Tuning a nanobody against bacterial methylmalonyl-CoA mutase

The target was a bacterial methylmalonyl-CoA mutase, possibly just one domain of it, and the binder was a 119-residue nanobody. Nothing was measured in a lab: the structures were predicted, and every effect was called by computation.

Target sequence: MNSKKKIKVLIAKVGLDGHDRGARVISQMLRDKGMEVVYTGTLQTPHTVVKTAEEEDVDVIGLSFLAGGHITHTKSIIDLLNEKKLDDILIILGGVIPKQDIPILKELGVSEVFRADSGIESIVKHIHDYT

Starting nanobody: QVKLEESGGGLVQAGRSLRLSCAASEHISSLNAMGWFRQAPGKERESVAVIDSEEGYTSYADSVKGRFTISRDNAKKTLYLQMNSLKPEDTAVYYCAATRSPYDDEPSWGQGTQVTVSS

Positions are numbered sequentially along each chain, with no antibody numbering scheme.

The starting design sat across a target loop running from T40 to T45. The nanobody's F37, V50 and T99 gathered around that loop's L43, while its CDR2 lay against the next helix, where binder E54 formed a salt bridge with target K51. In CDR3, P102 and D104 made backbone hydrogen bonds to the target's G41 and T42. Binder Y103 hydrogen-bonded to target E56, and binder D105 paired with target K13 and R24.

Each round made one or two swaps in the baseline, the best design up to that point, and was compared with it.

1. D to S at position 52, together with P to M at position 107, was strongly disfavored by the calculation. D52 in CDR2 had rested against the target's T48, and P107 in CDR3 against its T42. The variant had no reliable pose. Losing proline may have loosened CDR3, but either swap could have been responsible.

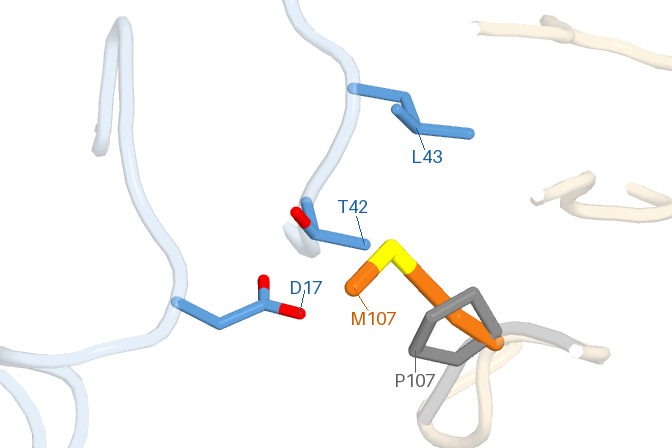
P to M at position 107, overlaid on the earlier pose near target D17, T42 and L43, with the old side chain gray, the new one orange and target residues blue. These views use one predicted model apiece and draw its polar contacts as dashes; the text goes by what most predictions agree on, which may be fewer bonds.

2. M to F at position 34 had an essentially neutral predicted effect. This CDR1 residue only grazed the target's L43, whether as methionine or phenylalanine, so the aromatic ring added little to the interface. The baseline kept M34.

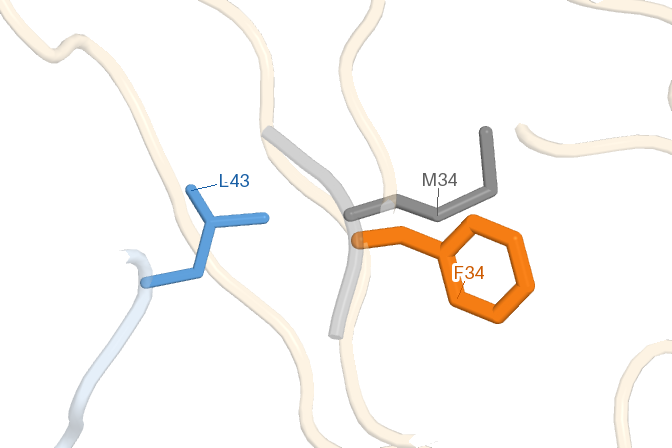
M to F at position 34, near target L43.

3. Y to S at position 57 was favored by the calculation and became the baseline. The CDR2 tyrosine had leaned on the target's H47. Serine kept that contact and added a hydrogen bond to target T45, suggesting that a short hydroxyl side chain suited this polar spot. Elsewhere, binder F37 reached target L16 and binder D62 hydrogen-bonded to target T72, while binder Y103 lost touch with target T52.

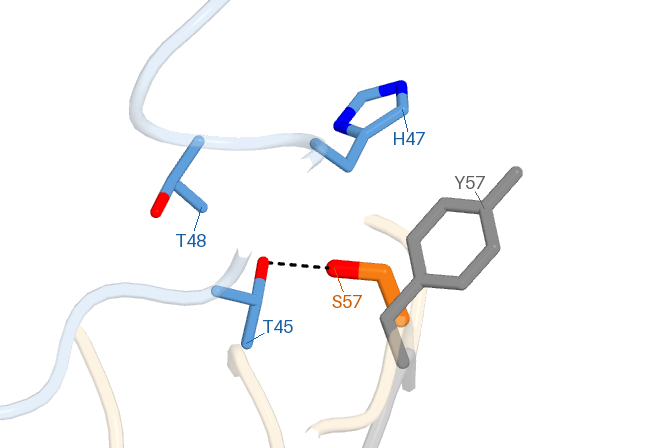
Y to S at position 57, with target T45, H47 and T48.

4. G to S at position 35 had a large negative predicted effect. The CDR1 glycine had lain just within reach of the target's L43, and with serine the model could not place the nanobody with confidence. Glycine has no side chain, so it may have been leaving room that the leucine needed.

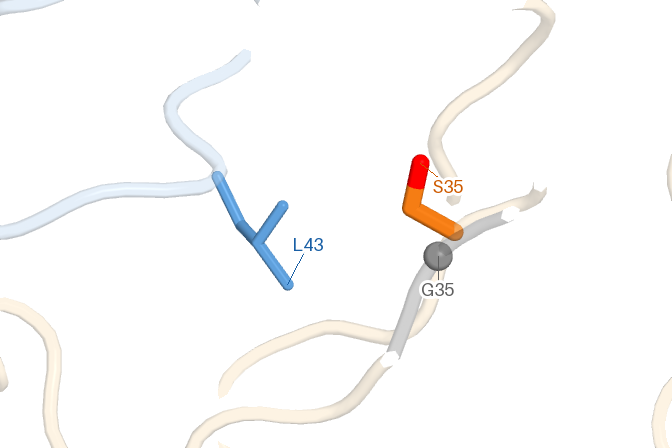
G to S at position 35, beside target L43.

5. M to I at position 34 and S to G at position 57 were together heavily disfavored by the calculation. No dependable pose emerged. Binder M34 had hardly met the target's L43, whereas glycine at 57 removed the hydroxyl that bonded to target T45. That loss was a plausible cause, though a branched isoleucine could also have disturbed the nanobody's own packing.

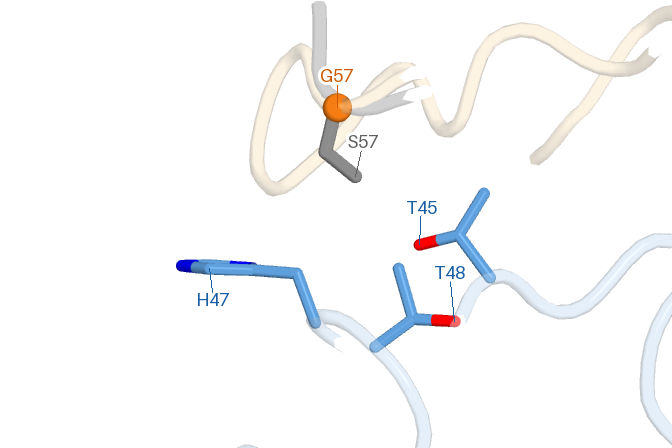
S to G at position 57, overlaid on the earlier pose with target T45, H47 and T48.

6. V to I at position 50 came with S to N at position 59, and the predicted effect was negative. Both sit in CDR2. Isoleucine touched the target's L43 and T45, as valine had. Asparagine kept serine's hydrogen bond to target H73, but packed against the target's P46 and H73 instead of T45. These modest shifts did not clearly explain the decline.

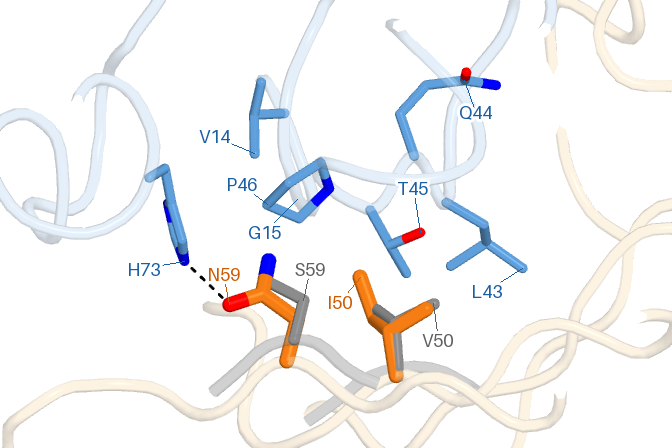
V to I at position 50 and S to N at position 59, with target residues including L43, T45, P46 and H73.

7. S to D at position 57 was strongly disfavored by the calculation. Serine had bonded to the target's T45 and rested on its H47, and the aspartate variant could not be placed reliably. A carboxylate cannot normally donate a hydrogen bond and is costly to shield from water, so it may have been a poor substitute for the hydroxyl.

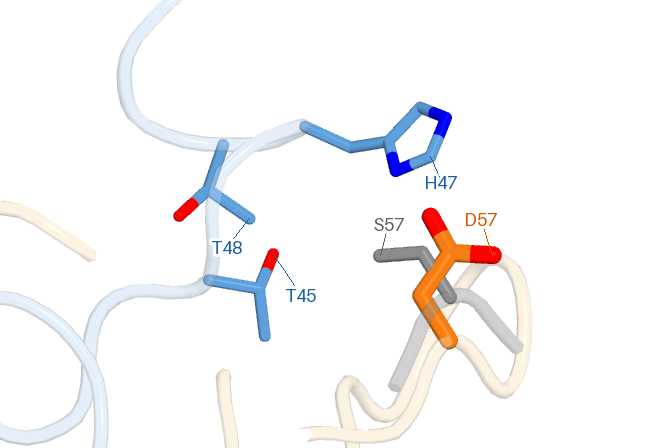
S to D at position 57, with target T45, H47 and T48.

8. For E to D at position 54 plus P to A at position 107, the predicted effect was sharply negative. The pose became uncertain. Binder E54 had paired with target K51, a reach that the shorter aspartate might not manage, and alanine removed the rigid ring that had lain against target T42. The two effects could not be separated.

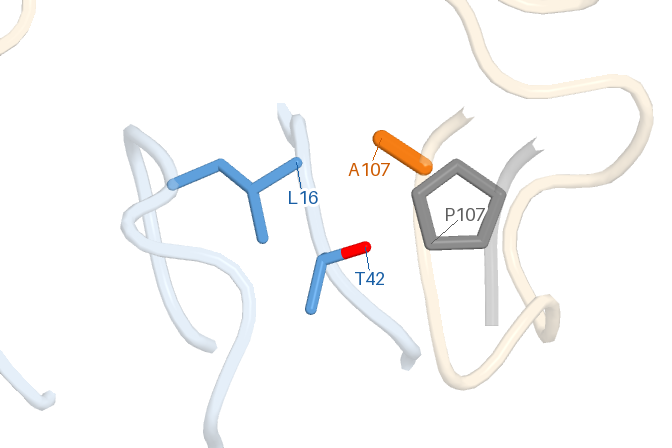
P to A at position 107, near target L16 and T42.

9. Y to R at position 103 was heavily disfavored by the calculation. This CDR3 tyrosine had hydrogen-bonded to the target's E56. Arginine could in principle have made a salt bridge there, yet no trustworthy pose was found. The site probably called for tyrosine's shape as well as a partner for the acid.

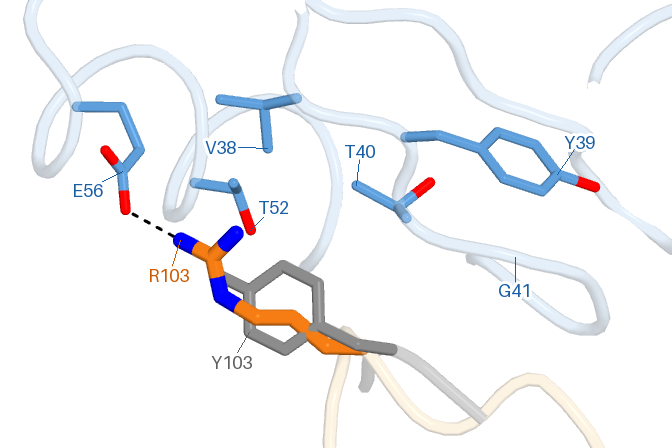
Y to R at position 103, with target residues including V38, T52 and E56.

10. N to H at position 32 had a positive predicted effect and was carried forward. The CDR1 asparagine had made no consistent contact. Histidine hydrogen-bonded to the backbone of the target's L43 and packed against its T48, two jobs that a flat, polar ring can do at once. In CDR3, Y103 regained target T52, while D105 picked up target G41 and lost its packing against target R24, though not the salt bridge.

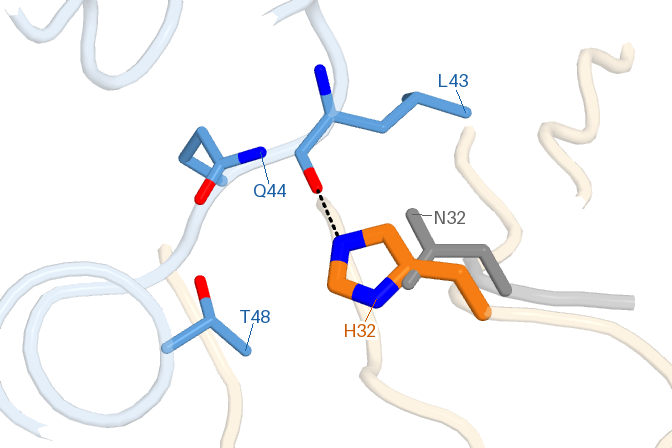
N to H at position 32, with target L43, Q44 and T48.

11. With Y to W at position 103, the predicted effect was strongly negative. Tyrosine had fitted against the target's V38 and T52 while bonding to its E56. Tryptophan left the binding pose unresolved. Its ring is bulkier and its hydrogen-bond donor sits elsewhere, so being aromatic was apparently not enough.

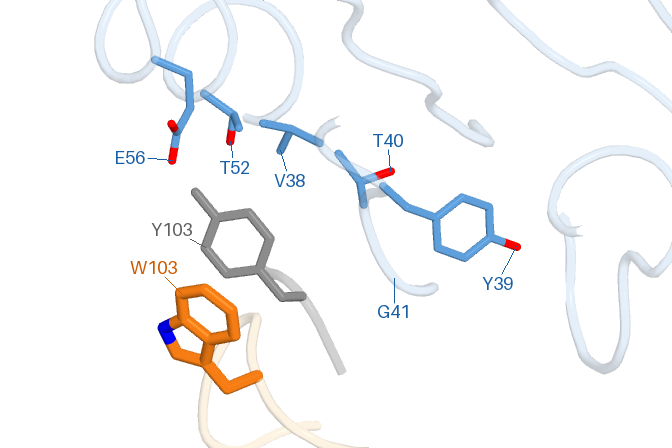
Y to W at position 103, overlaid on the earlier pose with target residues including V38, T52 and E56.

12. E to Q at position 55, paired with T to S at position 99, was favored by the calculation, and both swaps joined the baseline. In CDR2, glutamine kept glutamate's hydrogen bond and packing with the target's H47, without the charge. In CDR3, threonine had pressed on target L43, whereas serine only brushed T42 and L43, and binder A97 now met the leucine. Dropping a charge or a methyl group may have eased the fit, but neither swap was tested alone.

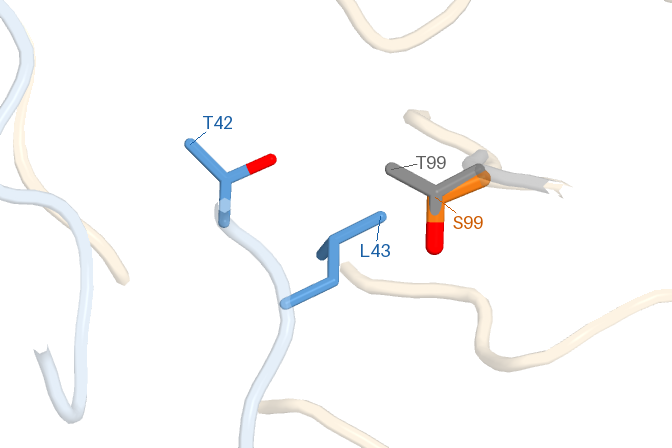
T to S at position 99, near target T42 and L43.

13. D to E at position 52 was neither favored nor disfavored by the calculation. The longer acid kept aspartate's contact with the target's T48 and also reached its T45. The extra contact brought no clear gain, and D52 stayed.

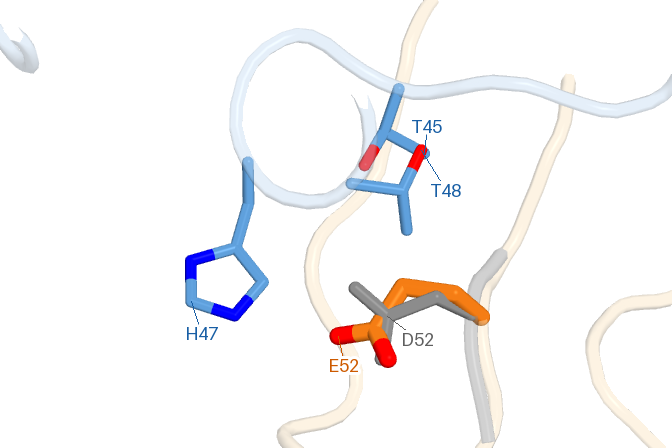
D to E at position 52, with target T45, H47 and T48.

14. Y to V at position 103 and D to R at position 105 had a large negative predicted effect. Valine merely skimmed the target's V38 to G41, losing tyrosine's bond to target E56. Arginine touched target Y39, but gave up the salt bridges to target K13 and R24 and put a positive charge close to R24. Binder D62 also moved from target T72 to the backbone of G69. Both lost packing and charge repulsion were likely contributors.

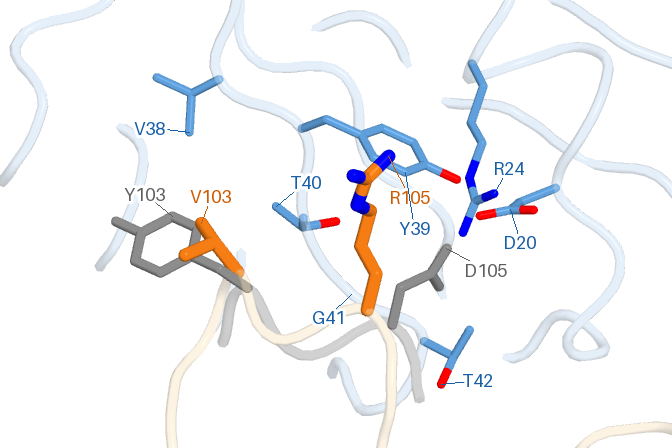
Y to V at position 103 and D to R at position 105, with target residues including R24, V38 and Y39.

15. E to D at position 54, this time with S to K at position 59, was strongly disfavored by the calculation. No convincing pose formed. The shorter acid may have missed the target's K51, and a long, charged lysine may have crowded the spot where serine met target T45. Both variants carrying D54 fared badly, but each held a second swap.

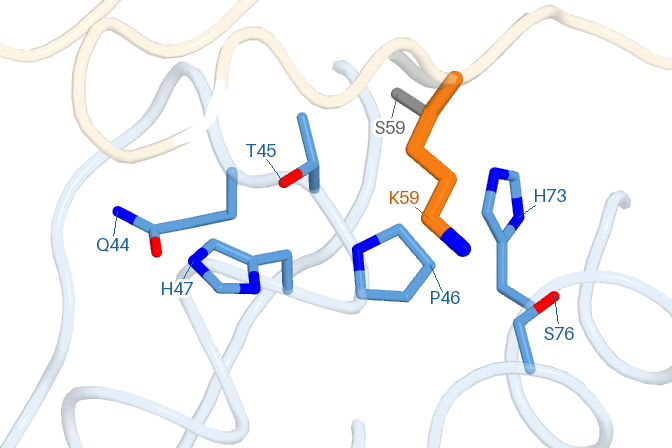
S to K at position 59, overlaid on the earlier pose with target residues including T45, P46 and H73.

16. D to L at position 52 was combined with S to T at position 57, and the predicted effect was steeply negative. The nanobody could not be positioned with confidence. Leucine brought a hydrophobic group to the target's polar T48, while threonine added a methyl where serine had met target T45 and H47. Either could have spoiled the fit of CDR2.

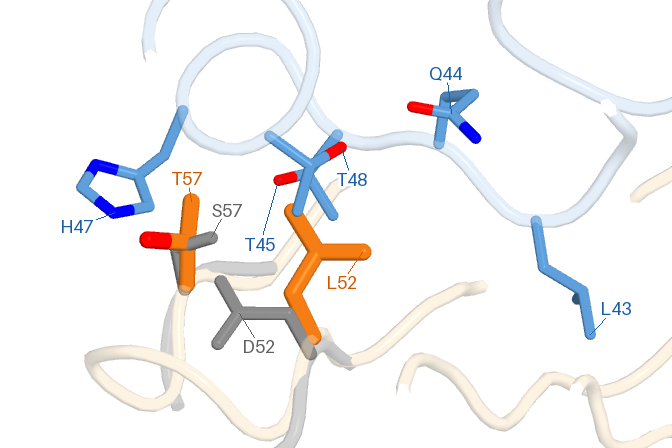
D to L at position 52 and S to T at position 57, overlaid on the earlier pose with target residues including T45, H47 and T48.

17. Q to E at position 55 along with S to D at position 57 was disfavored by the calculation. Glutamate still touched the target's H47 but lacked glutamine's hydrogen bond. Aspartate packed against target T45 and H47, trading serine's bond to T45 for one to the H47 backbone. Binder D62 again shifted from target T72 to G69, and binder D105 lost target G41. Unlike in round 7, a pose survived with D57, perhaps helped by the binder's H32 or S99.

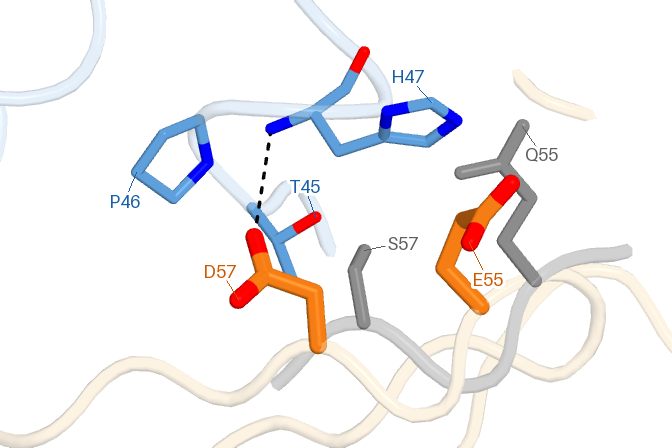
Q to E at position 55 and S to D at position 57, with target T45, P46 and H47.

18. G to D at position 35 had a severely negative predicted effect. Glycine had only just touched the target's L43, and aspartate left no credible pose. Its charge was a poor match for leucine, but since neutral serine had also failed, lack of space was the simpler inference.

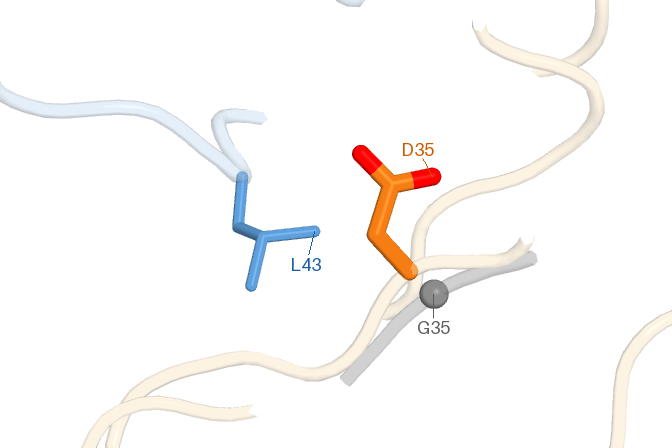
G to D at position 35, overlaid on the earlier pose beside target L43.

The best design came from round 12. It carried N to H at position 32, E to Q at position 55, Y to S at position 57 and T to S at position 99. The calculation strongly favored it over the start, although its predicted interface was only moderately confident.

Final nanobody: QVKLEESGGGLVQAGRSLRLSCAASEHISSLHAMGWFRQAPGKERESVAVIDSEQGSTSYADSVKGRFTISRDNAKKTLYLQMNSLKPEDTAVYYCAASRSPYDDEPSWGQGTQVTVSS

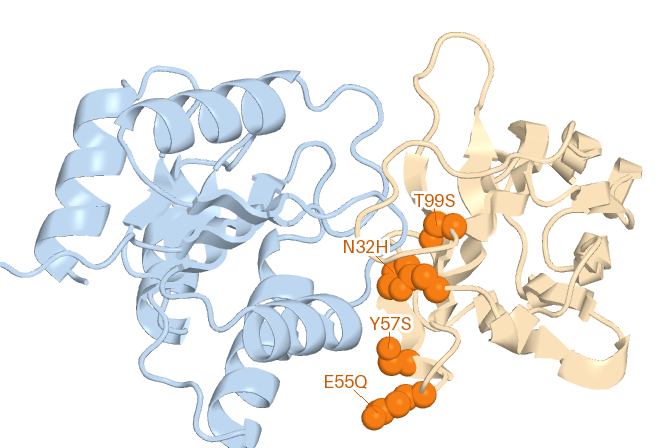
The final complex, with the target pale blue, the binder pale orange and the side chains that differ from the start as orange spheres.

The predictions favor a binder that cradles the target's L43 with A33, F37, V50 and A97, keeps glycine at position 35, and offers H32 to the leucine's backbone. Along the target's T45, H47 and T48, they favor compact polar residues: serine at 57 most clearly, with glutamine at 55, serine at 59 and either acid at 52. The best design also kept E54 long enough to reach target K51.

In CDR3, the predictions favor keeping the backbone bonds from positions 102 and 104 to target G41 and T42, tyrosine at 103 for target V38, T52 and E56, and an acid at 105 facing target K13 and R24. The clearest things to avoid are a side chain at 35, aspartate at 57 and replacing Y103. Shortening E54, replacing P107 and putting a positive charge at 105 also look risky, though those swaps were only tried alongside others.